# Side-chain changes in a minibinder against steroid delta-isomerase

The target was steroid delta-isomerase from Rhizobium. Its site combined a charged helix, strands bearing aromatic side chains, and neighboring loops.

Target sequence: MPSIPGAEEVISSQLNAYNRKDIDEFMRWWSDDCHYLAFPNDTLCVGQADIRKRHIERFLEPDLHGELLSRMVMGNTVVDHELVTRNFPEGKGQVEVICIYEVQDGKIAKAWFKMGERRLV

Starting binder, 89 residues: QEASELFEEVLSEFLDLFMEKFRKLLKEMRENGEDPDDPDTRENLVKKALDKVKKALNNKYGDDLSEDQKDELDDRMDRFAEVYLSDYK

Here is the predicted structure of the unmutated complex.
């Protein structure tokens, strides 16, 4: 039987679910008391209920997609550099994001997001 | 069953209407030389667009939805607008 999944597997599984807009599978990878932050310390969500409510709405965007550009793994810390496609208010566009995840016991305990500049396509 | 289908239909129409109305207001703002990235300005646009769409949908569907469904719809519309405007993933 597989053990508790490692940090990289957790983040990959979460991103795959994000890209399928599969809210139930996406939420499986977040801890009960997780923190979801705008880098460096602005709290956007606390706990699974907040994360779910946010992503139910995000997943309504038809072109939503996070493309992994590069990844660094340091123990339980994963840092993803993503190119995220969104349906921005101004139109369809893309933004680069640095995503920092802390994984504990096979689930995301804390995440920080540093946004780049968006560009319309 | 039918109530669930109607709720999802209304929510889908909300999404289309809000995106259309907000983008139109944003275009007009830029044509008038206002800064759409100013937080106070975007917040006011959201309130205006949201109010208009909520009124239109209530006029069209209000008699067909329960009070609990109307409350849930209002909550969903508010949350969508907030998340849609958020820059964060």
């Amino acid at each position: 039987m597989p053990s508790i999944p490692g940090a990289e597997e957790v983040i990959s599984s979460q991103l795959n679910a994000y890209n399928r807009k599969d809210i139930d599978e996406f939420m499986r990878w977040w801890s009960d008391d997780c923190h979801y932050l705008a880098f460096p310390n602005d709290t956007l969500c606390v706990g699974q209920a907040d994360i779910r409510k946010r992503h139910i709405e995000r997943f309504l965007e038809p072109d939503l997609h996070g493309e992994l550009l590069s990844r660094m793994v340091m123990g339980n810390t994963v840092v993803d550099h993503e190119l995220v496609t969104r349906n921005f208010p101004e139109g369809k566009g893309q933004v680069e994001v640095i995503c920092i995840y802390e994984v504990q016991d096979g689930k995301i305990a804390k995440a920080w997001f540093k946004m780049g500049e968006r560009r319309l396509v | 069953q039918e109530a669930s289908e109607l709720f999802e239909e209304v929510l889908s129409e909300f999404l289309d209407l809000f995106m259309e109305k907000f983008r139109k207001l944003l275009k007009e703002m830029r044509e008038n030389g206002e800064d759409p990235d100013d937080p106070d300005t975007r917040e006011n646009l959201v309130k205006k667009a949201l109010d208009k769409v909520k009124k239109a949908l209530n006029n069209k569907y209000g008699d067909d939805l329960s009070e609990d469904q109307k409350d849930e719809l209002d909550d969903r519309m508010d949350r969508f607008a907030e998340v849609y405007l958020s820059d964060y993933k």

The binder's third helix lay along target Lys53 to Leu60, its first helix met the target loop at Pro89 and Glu90, and its tail reached target Tyr18 and Phe113. All structures and outcomes here were computed, not measured, and real binding may differ. Each round changed binder residues in the parent sequence, the best design up to that point.

## Round 1

Asp87Tyr and Lys89Gln removed two tail charges. Asp87 had formed a salt bridge with target Arg118, while Lys89 had paired with target Glu82 and lain against target Tyr18 and Phe113.

The variant was predicted to bind far more weakly than the parent sequence. It could not be placed reliably, so the loss of charge pairing was only a possible cause.

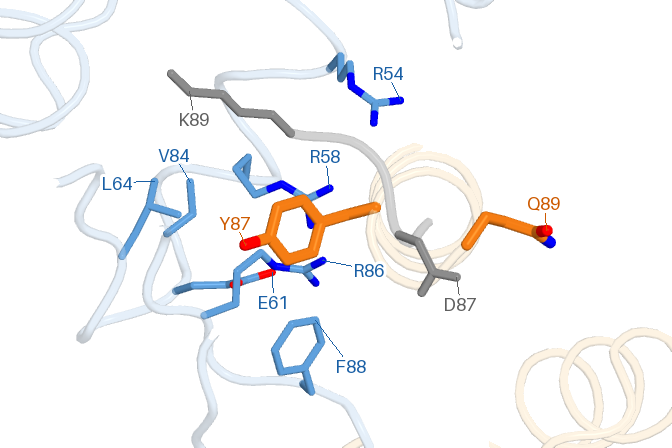
Asp87Tyr and Lys89Gln overlaid on the parent pose near target Arg58, Val84 and Arg86, with old side chains gray, new ones orange and target residues blue. Each close-up shows one of several predicted models, with close polar atoms joined by dashes; the discussion ignores those that don't recur across predictions.

## Round 2

Arg30Ile, Val83Phe, Tyr88His and Lys89Ile came together. Arg30 had grazed target Glu90, and Val83 had rested on target Arg54, Glu57 and Arg58. Tyr88 had touched target Ala38, Leu44 and Met115, and Lys89 had paired with target Glu82.

The set was computed to be highly unfavorable for binding. No dependable complex emerged, and no single change could be blamed.

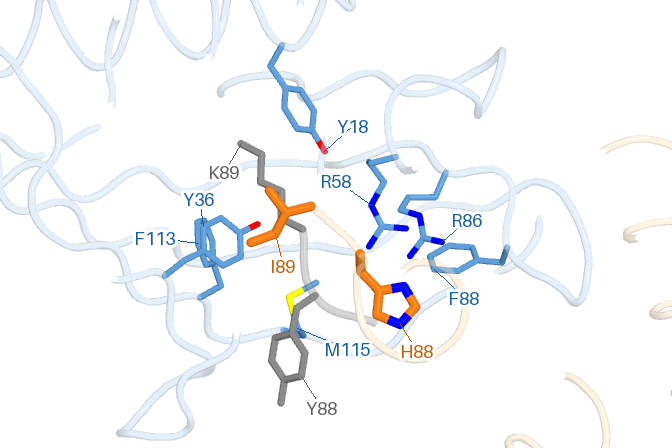
Tyr88His and Lys89Ile overlaid on the parent pose near target Tyr18, Phe113 and Met115.

## Round 3

Val83Leu enlarged the side chain lying on the target helix, and Ser86Glu replaced a serine hydrogen-bonded to target Arg54.

With these changes, the parent sequence was outperformed in the prediction, and both were kept. Leu83 rested on target Arg54 and Glu57, while Glu86 formed salt bridges with target Arg54 and Arg58. A carboxylate plausibly suited the neighboring arginines, although leucine may also have contributed.

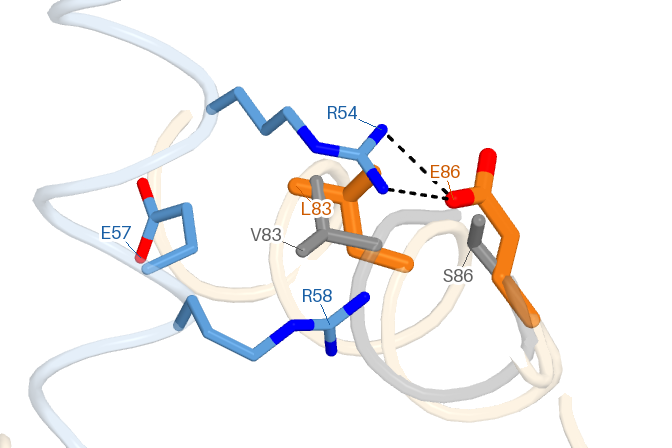
Val83Leu and Ser86Glu beside target Arg54, Glu57 and Arg58.

## Round 4

Leu83Phe put a ring where leucine had met target Arg54 and Glu57. Asp87Ile replaced an aspartate that now only skimmed the target, near its Arg86 and Arg118.

So changed, the binder was expected to bind far less strongly. Its position was uncertain, but the ring may have crowded the helix, or isoleucine may have been ill suited to the nearby arginines.

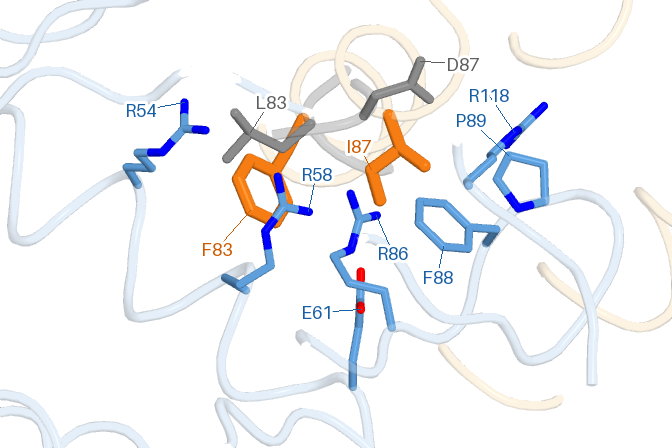
Leu83Phe and Asp87Ile overlaid on the parent pose near target Arg54, Arg86 and Arg118.

## Round 5

Arg30His altered a marginal contact with target Glu90. Tyr84Phe removed the hydroxyl from a tyrosine that had lain on target Phe88 and Pro89 and hydrogen-bonded to the former's backbone.

Predicted binding was better than that of the parent sequence, and both changes were carried forward. Phe84 kept the ring packing and a backbone hydrogen bond to target Arg86, while His30 made no lasting contact. The hydroxyl appeared dispensable, but the contacts did not explain the gain.

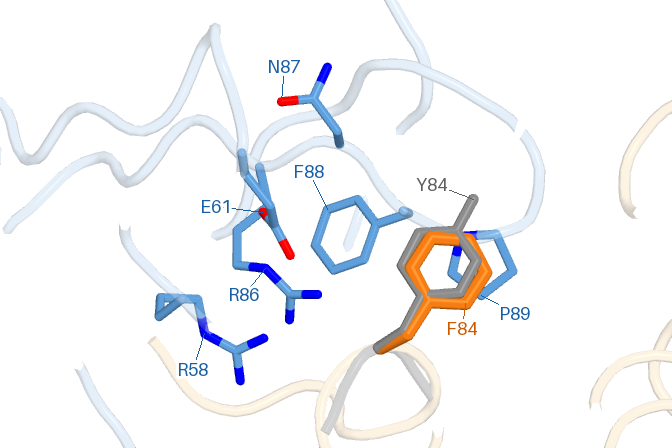
Tyr84Phe beside target Arg86, Phe88 and Pro89.

## Round 6

Arg42Tyr and Lys89His replaced the salt-bridge partners of target Glu90 and Glu82, respectively.

The variant showed far weaker modelled binding than the parent sequence, with no trustworthy placement. Tyrosine is neutral and histidine mostly so, and probably neither could stand in for a long, positive side chain.

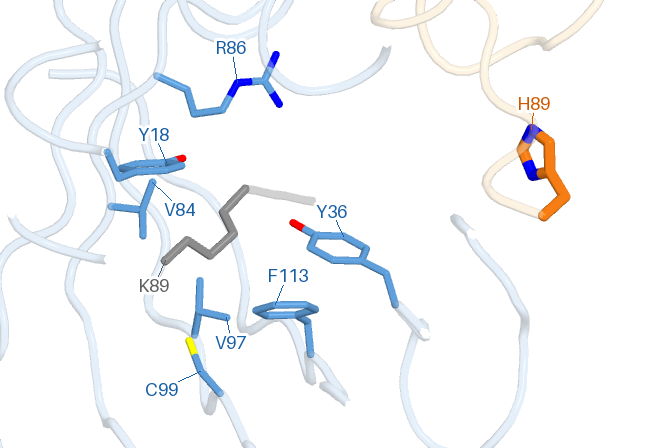
Lys89His overlaid on the parent pose near target Tyr18, Val84 and Phe113.

## Round 7

Arg76His replaced an arginine that had paired with target Glu57 and hydrogen-bonded to the backbone of target Ile56. Tyr88Ser removed the ring touching target Ala38, Leu44 and Met115.

The pair was predicted to be strongly unfavorable for binding. His76 hydrogen-bonded to target Glu57 but lacked the salt bridge and the hold on target Ile56. Ser88 traded ring packing for side-chain hydrogen bonds to target Arg54 and Arg58. Either loss could have been responsible.

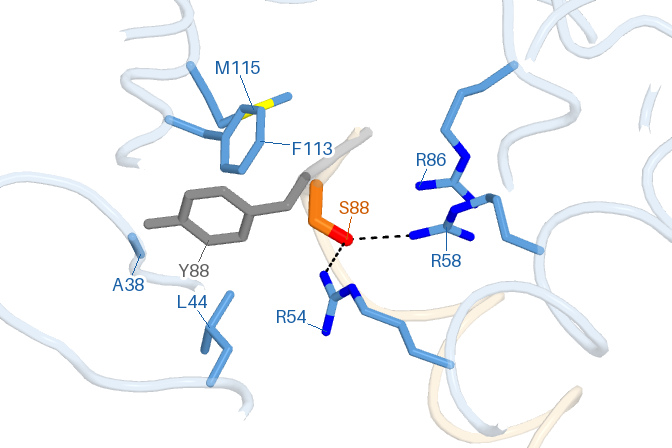
Tyr88Ser among target Ala38, Leu44, Arg54, Arg58 and Met115.

## Round 8

Arg23Tyr and Leu26Tyr placed rings on the first helix. Arg23 had only brushed the target loop around Pro89, and Leu26 had touched target Glu90.

With both in place, the parent sequence was surpassed in predicted binding, and the variant succeeded it. Tyr23 lay against target Pro89 and Gly91 and hydrogen-bonded to the backbone of target Phe88, while Tyr26 stayed on target Glu90. Flat rings likely covered this loop better, though neither was tested alone.

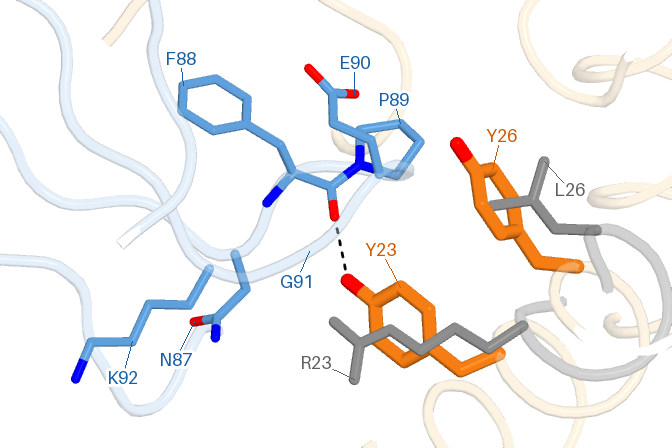
Arg23Tyr and Leu26Tyr beside target Phe88, Pro89, Glu90 and Gly91.

## Round 9

Ala3Asn, Leu15Ala and Asp75Glu accompanied Tyr88Ser. Ala3 and Asp75 had lacked steady contacts, Leu15 had touched target Leu60, and Tyr88 had met target Ala38, Leu44 and Met115.

The resulting binder was expected to bind more strongly, and all four changes were kept. Ala15 still reached target Leu60, and Ser88 again hydrogen-bonded to target Arg54 and Arg58, although binder Glu86 lost its bridge to the latter. This suggested that Arg76His had been the main liability in round 7, though the surrounding sequences differed.

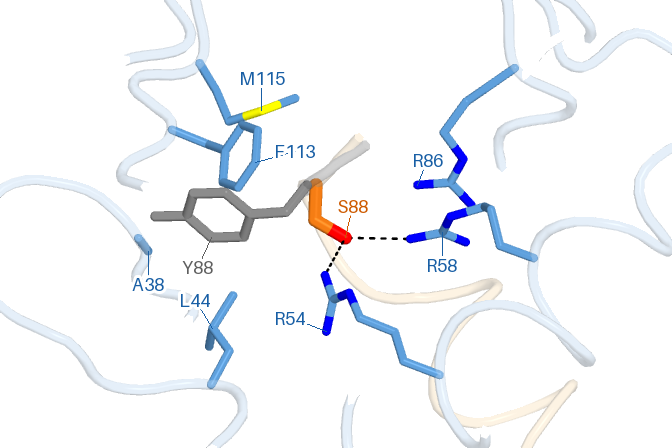
Tyr88Ser with target Arg54, Arg58, Arg86 and Met115.

## Round 10

Leu83Lys added a charge where leucine had rested on target Arg54 and Glu57. Lys89Trp replaced a lysine that had paired with target Glu82 and hydrogen-bonded to target Tyr101.

Computed binding was far worse than that of the parent sequence. Lys83 touched only target Glu57, perhaps repelled by the nearby arginines. Trp89 nestled among target Tyr36, Val84, Val97, Phe113 and Met115 but lost both of those polar links. The wider packing apparently could not offset the combined losses.

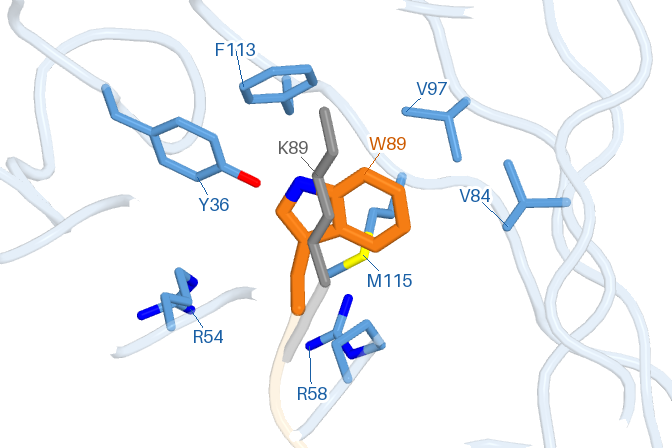
Lys89Trp near target Tyr36, Val97 and Phe113, with the old binder overlaid on the new pose.

## Round 11

Lys21Gln and Arg42Gln removed positive charges. Lys21 had made no steady contact, whereas Arg42 had touched target Pro89 and paired with target Glu90.

The changes were very unfavorable for predicted binding and left the complex poorly defined. Losing the salt bridge seemed the likelier cause, though it was not isolated.

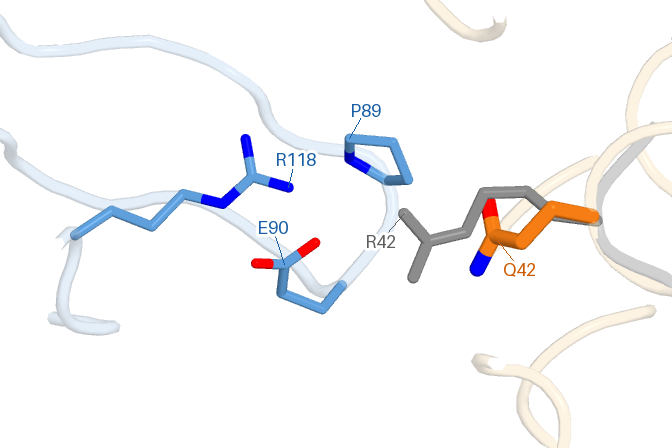
Arg42Gln overlaid on the parent pose near target Pro89, Glu90 and Arg118.

## Round 12

Ser12Lys and Glu13Lys added positive charge at first-helix positions without steady target contacts.

The changes were roughly neutral for predicted binding, and the parent sequence stayed. Neither lysine engaged the target, which probably explained the tolerance.

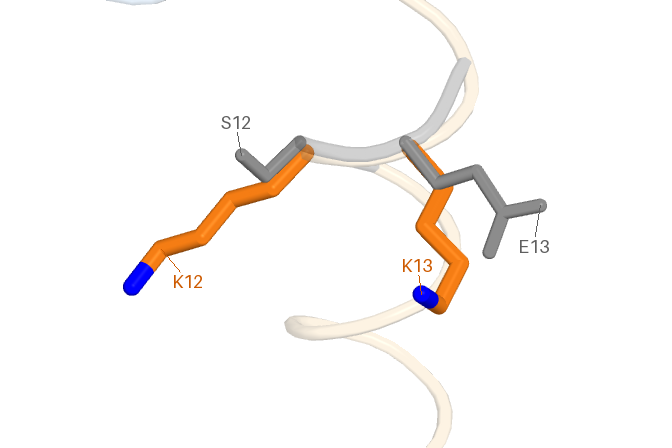
Ser12Lys and Glu13Lys, with no target residue close enough to draw.

## Round 13

Met19Ile was paired with Lys21Gln. Met19 had lain against target Pro62 and Asn87, while Lys21 had no regular partner on the target.

The parent sequence remained by far the better predicted binder, and the variant found no convincing position. Shorter, beta-branched isoleucine may have fitted poorly where flexible methionine had reached.

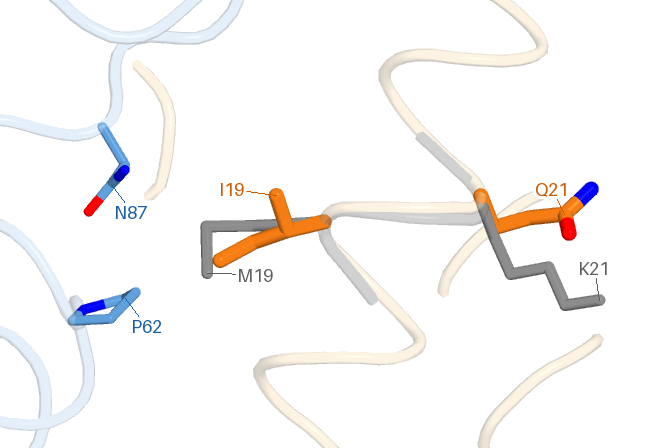
Met19Ile and Lys21Gln overlaid on the parent pose near target Pro62 and Asn87.

## Round 14

Phe7Lys, at a position without steady target contact, joined Met19Ile, beside target Pro62 and Asn87.

This binder was expected to bind far less strongly and could not be placed with confidence. Suspicion of Ile19 grew, although losing Phe7 might have disturbed the binder's own fold.

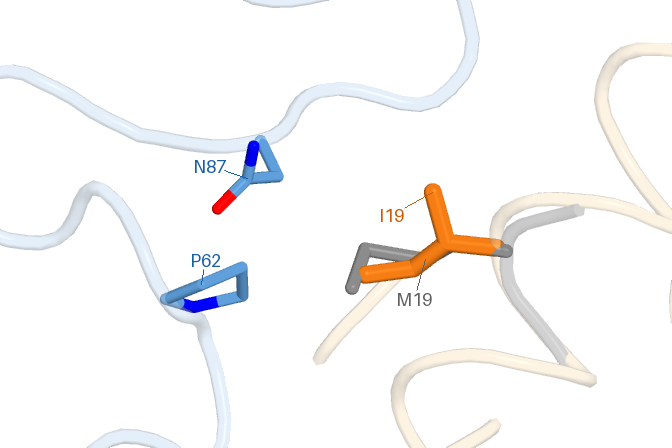
Met19Ile overlaid on the parent pose beside target Pro62 and Asn87.

## Round 15

Leu11Tyr, Arg76Asn, Phe80Leu and Asp87Trp were combined. Leu11 had grazed target Leu60, and Phe80 had covered target Glu57, Leu60 and Glu61. Arg76 and Asp87 had paired with target Glu57 and Arg118, respectively.

Modelled binding was far worse than that of the parent sequence, with no reliable structure to interpret. Lost charge pairs and reduced packing were both plausible causes.

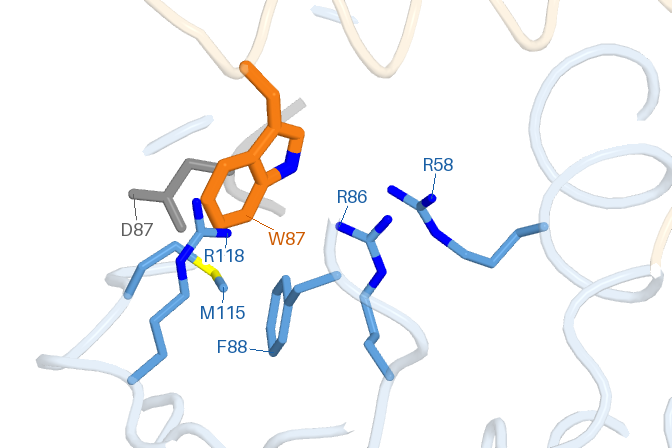
Asp87Trp overlaid on the parent pose near target Arg86, Met115 and Arg118.

## Round 16

Met19Ile altered the contact with target Pro62 and Asn87, while Asp71Lys reversed a charge with no steady target partner.

The variant was predicted to bind far more weakly than the parent sequence, and its placement was unresolved. Met19Ile had now fared badly with three different companions, making it the probable cause.

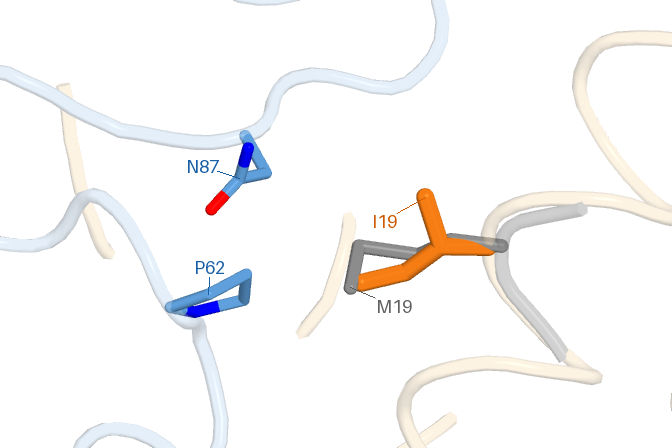
Met19Ile and target Pro62 and Asn87, with the variant overlaid on the parent pose.

## Round 17

Gln1Ser and Glu67Asp shortened two side chains that had not consistently touched the target.

The pair was about neutral for computed binding and was not kept. Neither new residue engaged the target. Binder Met19 and Tyr23 lost packing against target Pro62 and Phe88, respectively, apparently at little cost.

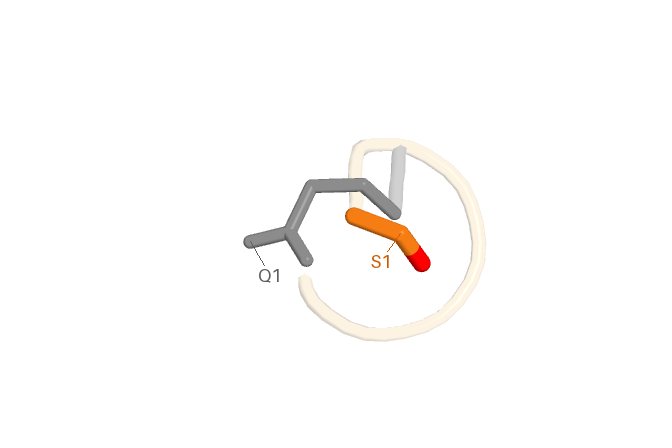
Gln1Ser, with no target residue close enough to draw.

## What the predictions favored

The best design came from round 9 and far exceeded the start in predicted binding, with a confidently modelled interface. It carried Ala3Asn, Leu15Ala, Arg23Tyr, Leu26Tyr, Arg30His, Asp75Glu, Val83Leu, Tyr84Phe, Ser86Glu and Tyr88Ser.

Final sequence: QENSELFEEVLSEFADLFMEKFYKLYKEMHENGEDPDDPDTRENLVKKALDKVKKALNNKYGDDLSEDQKDELDERMDRFAELFLEDSK

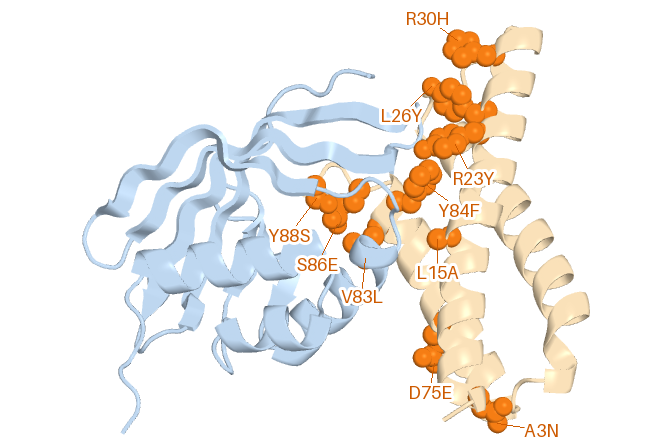
The final complex, with the target pale blue, the binder pale orange and side chains differing from the start as orange spheres.

The predictions favored a polar binder tail: Glu86 and Ser88 facing the arginines of the target helix, Asp87 paired with target Arg118, and Lys89 reaching among aromatic rings to target Glu82. Along the target helix, they favored binder Arg76 and Arg79 paired with target Glu57, beside hydrophobic binder Phe80 and Leu83. Around target Pro89 and Glu90, they favored aromatic binder residues at 22, 23, 26 and 84, with positive Arg42 and flexible Met19 nearby.

Since changes always came in groups, these individual preferences remained inferences. On the binder, the predictions argued against isoleucine at 19, phenylalanine or lysine at 83, and giving up the charges of Arg42, Arg76, Asp87 or Lys89.